# Side-chain edits in a minibinder against a PTS EIIA component

The starting design is a 74-residue minibinder that lays its first helix across the target, with support from its second. The target is the ascorbate-specific PTS system EIIA component from Lactobacillales. All structures and binding effects described here come from computer prediction, not laboratory measurement.

Target sequence: MIKELLSLDNIQLGVDVDNWKEAIEVAAQPLLEKGVITRDYVNAMVESVIKFGAYIVIGPGLALAHARPEDGANELGLSITTLKTPVNFGSVDNDPVKIIFCLAAVDSHSHLDVMQAIVRLLYKPGRIEELSKSETKEELVSKLFNEE

Starting design: NNHEGETEEERQERRMKMIPLLNMIVNQLFDLDDEGLSEEELEENKKLIAAMIKDPDNAEEPAEKLLEFIKKYQ

Structure prediction before any mutation:
Amino acid sequence: MIKELLSLDNIQLGVDVDNWKEAIEVAAQPLLEKGVITRDYVNAMVESVIKFGAYIVIGPGLALAHARPEDGANELGLSITTLKTPVNFGSVDNDPVKIIFCLAAVDSHSHLDVMQAIVRLLYKPGRIEELSKSETKEELVSKLFNEE
Amino acid sequence: NNHEGETEEERQERRMKMIPLLNMIVNQLFDLDDEGLSEEELEENKKLIAAMIKDPDNAEEPAEKLLEFIKKYQ
């Protein structure tokens, strides 16, 4: 499911940003450029963190940037961004963030299914650190799905 | 820990399930805020969300309170 959703051109390695808002903006860019999400969706992702806190930081070093389908998701989509310099989102226990997944889904059910699949791939200790060191997109994909 | 006797694999699976639940809760709160939650309601909800994040192993009580709040608007 996740592997089929992820194209190499939606993977961005070693990106340099100054803050969490820029991190969300950059993580969204591959999906925004393809029309998978709208500008409203990107704005909603930022607004949700302002309103409800850094809940999208779902494990040490890992953020899952997303908003509701009705905020402007046109298709199911996923991007992965690794940060050159980790960024604080305001999560006491999980900052700083090294990897951001940006998720778009057209309905709440698909959204939760993809989120669960991502969590399942990443729950083991050290996974985020290992993935953050990837030097090529192919290396990142191989590490992420190396259950073969 | 409230889950004494649990294997590390069982603990990780339980924590894994709490993450999608938290996201579903926040999306539903965002839906309610489109209809206009008070500042007091938003602050209380944010406090409960922070409690779930800070201690995922003991997130059941704050999650239940958030779910009860959401049901009140149904």
């Amino acid at each position: 499911m996740i592997k089929e959703l992820l194209s190499l051109d939606n993977i961005q390695l070693g990106v340099d940003v100054d803050n969490w808002k820029e991190a969300i903006e950059v993580a969204a860019q591959p999906l925004l450029e393809k029309g998978v999400i709208t500008r409203d969706y990107v704005n909603a992702m930022v607004e949700s963190v302002i309103k409800f806190g850094a809940y999208i930081v779902i494990g040490p070093g890992l953020a899952l940037a997303h908003a509701r389908p009705e905020d402007g998701a046109n298709e199911l989509g996923l991007s992965i961004t690794t940060l050159k310099t980790p960024v604080n989102f305001g999560s006491v226990d999980n900052d700083p963030v090294k990897i951001i997944f940006c998720l778009a889904a057209v309905d709440s059910h698909s959204h939760l299914d993809v989120m669960q699949a991502i969590v399942r791939l990443l729950y083991k200790p050290g996974r985020i650190e290992e993935l953050s060191k990837s030097e090529t997109k192919e290396e990142l994909v191989s590490k992420l799905f190396n259950e073969e | 820990n409230n889950h004494e006797g649990e294997t590390e694999e069982e603990r990780q699976e339980r924590r894994m399930k709490m993450i999608p639940l938290l996201n579903m809760i926040v999306n539903q709160l965002f839906d309610l805020d489109d209809e206009g939650l008070s500042e007091e309601e938003l602050e209380e909800n944010k406090k409960l969300i922070a409690a779930m994040i800070k201690d995922p192993d003991n997130a059941e009580e704050p999650a239940e309170k958030l779910l009860e709040f959401i049901k009140k608007y149904q």

Along the first helix, binder Met16 and Ile19 meet a hydrophobic patch around target Val119, binder Asn23 hydrogen-bonds to target His66, and binder Val26 rests against target Phe52 and Tyr55. Farther along, binder aspartates pair with target Lys51 and Arg68. Edits always refer to the binder.

## Mutant 1

Q: Verdict on p.Asp34Gln with p.Ile53Gln?

A: Predicted neutral. Position 34 gives up its salt bridge to target Arg68, while Gln53, on the second helix, adds hydrogen bonds to the backbone of target Tyr55 and Val57. Loss and gain may cancel. The start remains the running best.

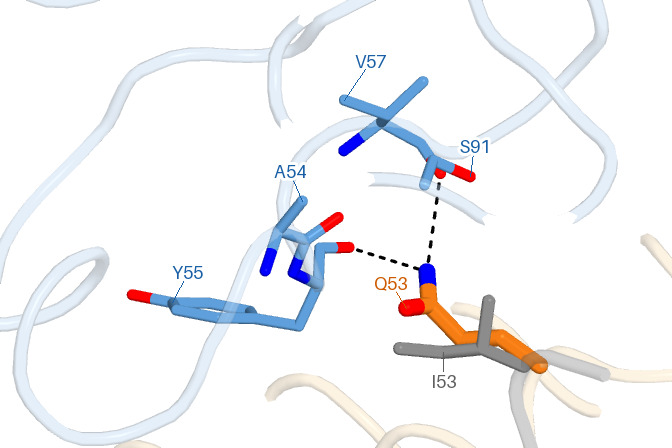
The p.Ile53Gln edit near target Tyr55 and Val57, with the old side chain gray, the new one orange and target residues blue. Each close-up shows one of several predicted models, with close polar atoms joined by dashes; a bond that most other predictions lack is treated as absent in the text.

## Mutant 2

Q: Would you expect p.Ile19Met to help this binder engage the target?

A: Yes, it is predicted to help greatly. Met19 keeps target Ile58 but leaves Val119, while binder Glu9 gains target Lys124 and Pro125, and binder Gln12 gains target Pro60. Flexible, unbranched methionine may let the helix settle more comfortably. This becomes the running best.

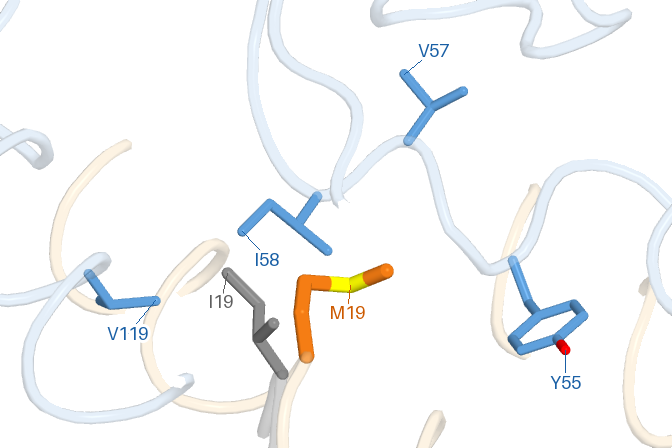
The p.Ile19Met edit near target Ile58 and Val119.

## Mutant 3

Q: How would you sum up the binding consequence of p.Asn27Met with p.Phe30Glu?

A: A large predicted improvement. Met27 extends beyond target Arg68 to His66 and His111. Glu30 replaces an aromatic ring with a carboxylate that hydrogen-bonds to target Ser48 and forms a salt bridge with Lys51. Either edit could be responsible, and both join the running best.

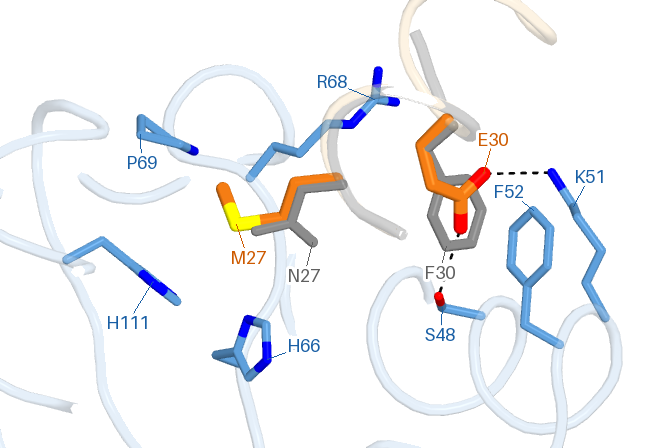
The p.Asn27Met and p.Phe30Glu edits among target Ser48, Lys51, His66, Arg68 and His111.

## Mutant 4

Q: Verdict on p.Glu8Asp with p.Lys17Ile?

A: Neutral, as modelled. The old side chains only graze target Pro125 and Val119, respectively, and neither replacement makes a lasting contact, so little seems at stake. Neither is kept.

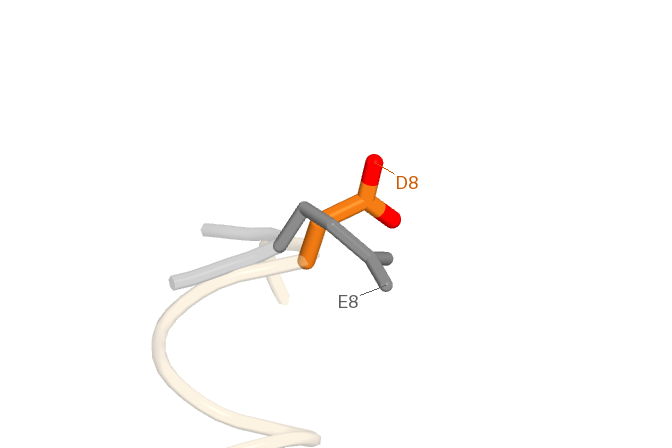
The p.Glu8Asp edit, with no target residue near enough to draw.

## Mutant 5

Q: Would you expect p.Met24Ile to help engagement?

A: No, predicted engagement seems unaffected. Ile24 loses target Ser108 but still covers Leu112 and Met115, which apparently accept either hydrophobic side chain. The running best keeps Met24.

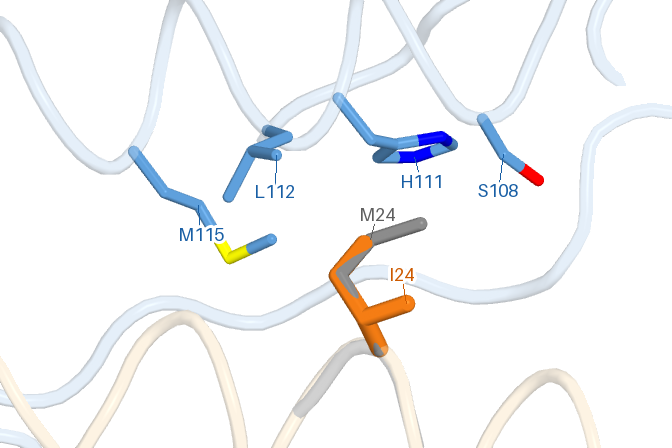
The p.Met24Ile edit beside target Ser108, Leu112 and Met115.

## Mutant 6

Q: What is the binding consequence of p.Arg15Gly?

A: None to speak of in the prediction. Glycine removes the salt bridge to target Asp93, suggesting that this pairing contributes little. The running best is unchanged.

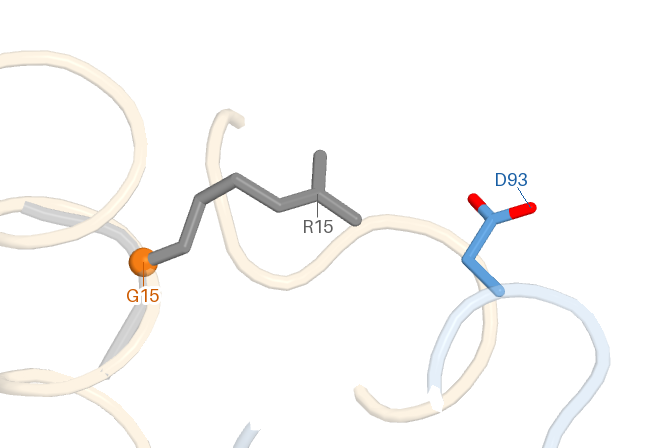
The p.Arg15Gly edit beside target Asp93.

## Mutant 7

Q: Verdict on p.Met24His with p.Val26Leu?

A: Predicted to be strongly detrimental. The more polar His24 loses target Met115. Leu26 still meets target Phe52 and Tyr55, but its bulk may shift the helix, as binder Glu30 loses its salt bridge to target Lys51. The effects cannot be separated, and both edits are dropped.

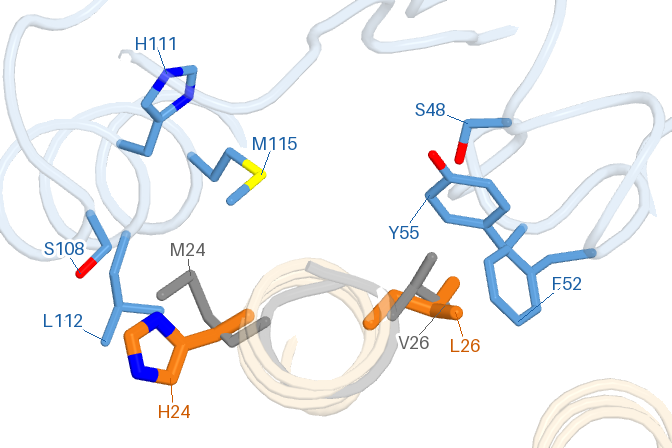
The p.Met24His and p.Val26Leu edits near target Phe52, Tyr55, Leu112 and Met115.

## Mutant 8

Q: Would you expect p.Glu9Asp with p.Val26Ala to help?

A: No, the pair is expected to hinder engagement. Both side chains shorten: Asp9 loses target Tyr123 and Lys124, and Ala26 loses target Phe52. Reduced reach at either site could explain the decline. Neither edit is kept.

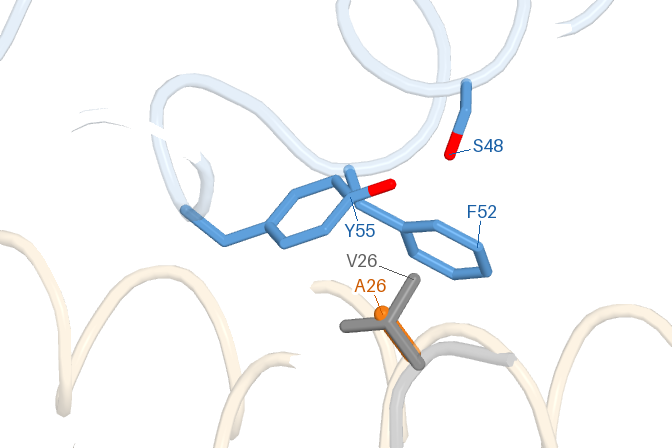
The p.Val26Ala edit beside target Phe52 and Tyr55.

## Mutant 9

Q: Briefly, what is the binding consequence of p.Met16His with p.Asn23Leu?

A: A steep predicted decline. Leucine cannot make the side-chain hydrogen bonds that join binder Asn23 to target His66 and the Tyr55 backbone. His16 brings polarity to a hydrophobic patch and loses target Gly59 and Leu122. Both may contribute, and the running best stands.

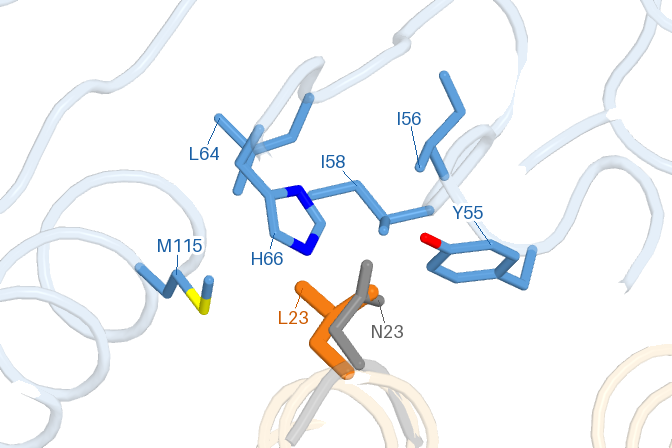
The p.Asn23Leu edit among target Tyr55, Ile58, His66 and Met115.

## Mutant 10

Q: Verdict on p.Pro20Ile with p.Glu30Lys?

A: Predicted beneficial. Ile20 reaches target Ile58 alongside Met115 and Val119, and restores the backbone NH that proline lacks, possibly steadying the helix. Lys30 trades a salt bridge with target Lys51 for one with Asp71, despite lying near the target's positive Arg68. Both edits enter the running best.

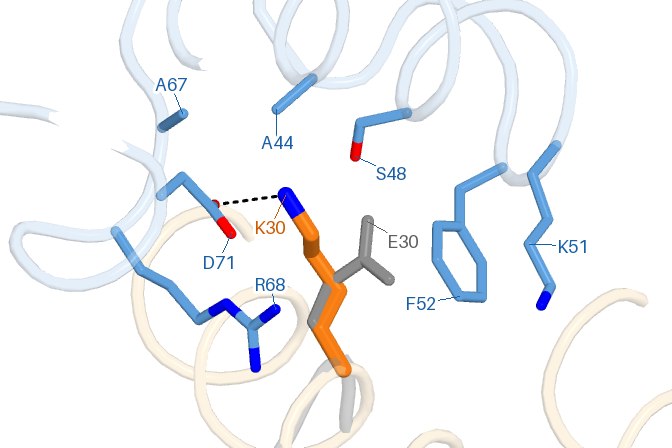
The p.Glu30Lys edit near target Lys51, Arg68 and Asp71.

## Mutant 11

Q: Would you expect p.Glu9Met with p.Met27Gln to help?

A: No, modelled engagement is about the same. Met9 adds contact with target Tyr123, and Gln27 hydrogen-bonds to target His111 and the Ala67 backbone. Binder Lys30, however, loses its salt bridge to target Asp71, perhaps offsetting these gains. Neither edit is retained.

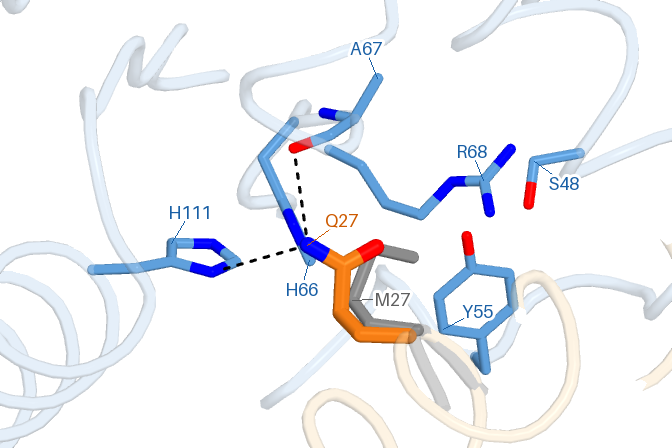
The p.Met27Gln edit near target His66, Ala67, Arg68 and His111.

## Mutant 12

Q: What is the binding consequence of p.Ile20Val with p.Lys30Met?

A: Negligible, as computed. The smaller Val20 touches only target Met115. Uncharged Met30 forfeits the salt bridge to target Asp71 but stays against Phe52 and Arg68, so a charge here appears optional. The running best stands.

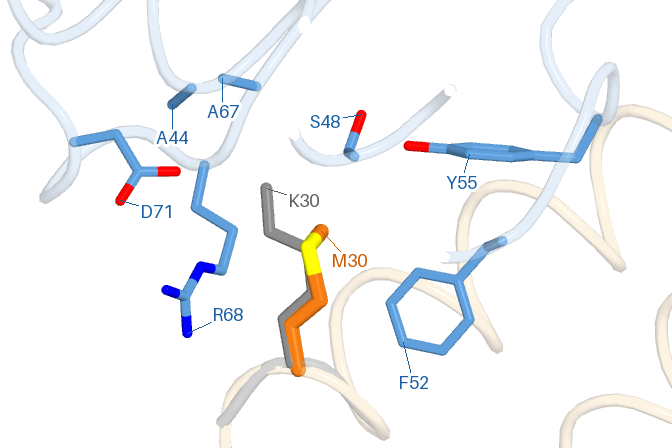
The p.Lys30Met edit near target Phe52, Arg68 and Asp71.

## Mutant 13

Q: Verdict on p.Asn23Tyr with p.Lys46Phe?

A: Predicted detrimental. Tyr23 hydrogen-bonds to target Leu64 and His66 but loses the bond to the Tyr55 backbone. On the second helix, Phe46 gains target Phe52 while binder Leu42 loses target Lys51 and Phe52. Either ring may crowd the existing fit. Both edits are dropped.

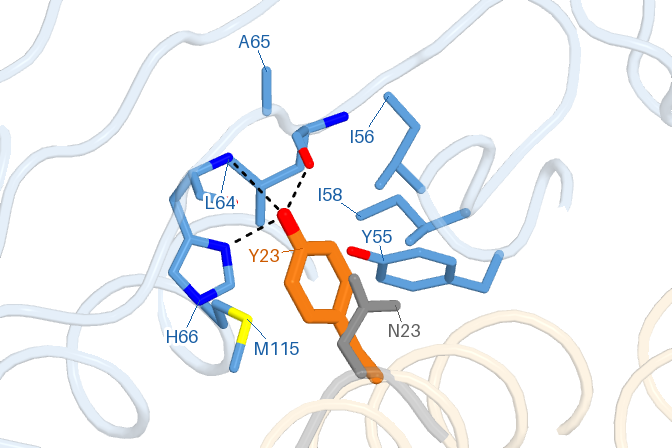
The p.Asn23Tyr edit among target Tyr55, Leu64 and His66.

## Mutant 14

Q: Would you expect p.Glu13Arg with p.Arg15Glu to help?

A: No, predicted engagement hardly changes. Position 13 touches target Tyr123 with either charge, and Glu15 loses the salt bridge to target Asp93, which again looks dispensable. Neither reversal is kept.

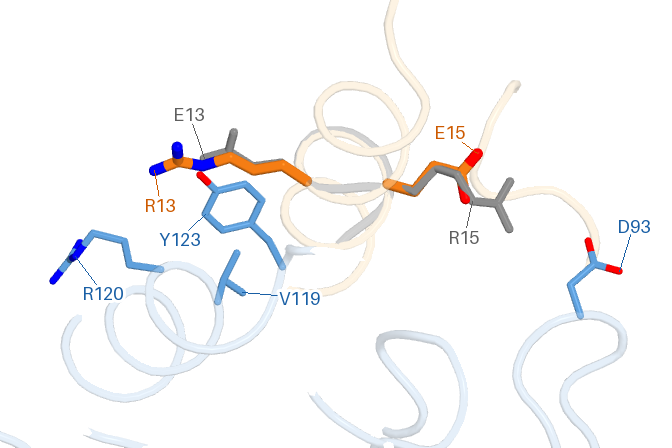
The p.Glu13Arg and p.Arg15Glu edits near target Asp93 and Tyr123.

## Mutant 15

Q: Briefly, what is the binding consequence of p.Ile20Val with p.Lys30Glu?

A: Essentially none is predicted. Val20 loses target Ile58 and Val119, while Glu30 pairs with target Arg68 and hydrogen-bonds to Ser48, though it sits near the target's negative Asp71. Since either charge serves, mutant 10 may owe more to replacing proline than to adding lysine. The running best is unchanged.

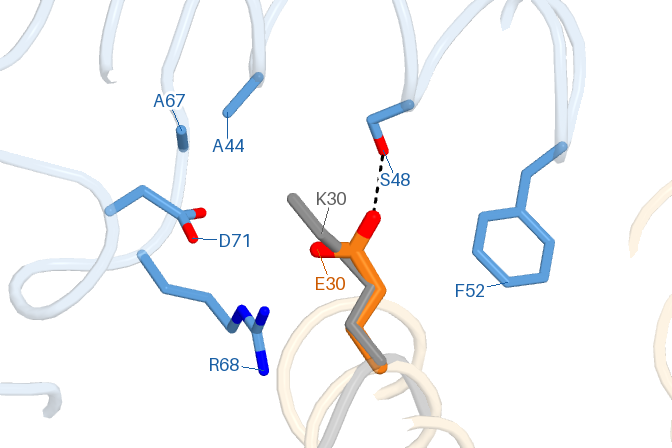
The p.Lys30Glu edit near target Ser48, Arg68 and Asp71.

## Mutant 16

Q: Verdict on p.Ile20Val with p.Met27Pro?

A: Neutral in the prediction. Val20 retains only target Met115, and Pro27 only target Arg68. Proline usually strains a helix, and the contacts do not explain this tolerance. Neither edit is kept.

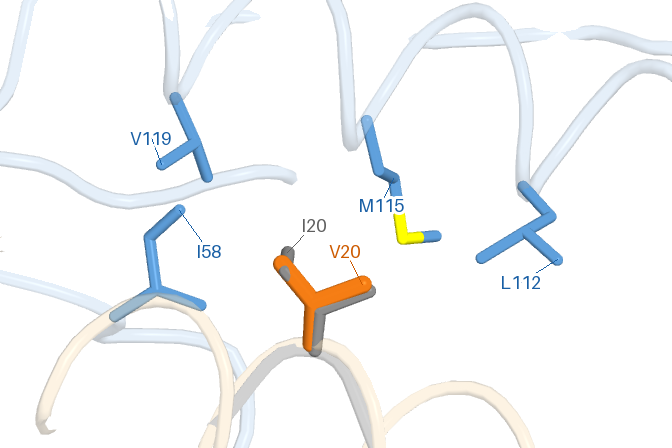
The p.Ile20Val edit near target Ile58, Met115 and Val119.

## What this target wants from a binder

The overall best is mutant 10, which carries p.Ile19Met, p.Pro20Ile, p.Asn27Met and p.Phe30Lys. It is predicted to bind far better than the start, with a confidently modelled interface.

Final design: NNHEGETEEERQERRMKMMILLNMIVMQLKDLDDEGLSEEELEENKKLIAAMIKDPDNAEEPAEKLLEFIKKYQ

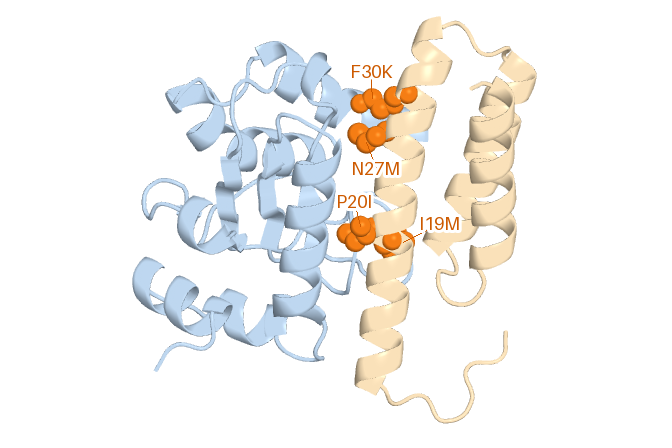
The whole final complex, with the target pale blue, the binder pale orange and side chains that differ from the start as orange spheres.

The predictions favor a helix with hydrophobic side chains at binder positions 16, 19, 20 and 24, covering target Ile58, Leu112, Met115 and Val119. Methionine at 19 is the only gain shown by a single edit, and isoleucine or valine seems preferable to proline at 20.

At the center, they favor binder Asn23, hydrogen-bonded to target His66 and the Tyr55 backbone, and binder Val26 against target Phe52 and Tyr55. Every mutant altering either fares worse, though always with a second edit. With that caveat, avoid leucine or tyrosine at 23, resizing 26, and histidine at 16 or 24.

Near target Arg68, the predictions favor replacing the binder's Asn27 and Phe30 together. Methionine suits 27, although glutamine and even proline are tolerated, and 30 accepts a long, flexible lysine, glutamate or methionine. Charges at binder positions 8, 13, 15 and 17 appear to matter little.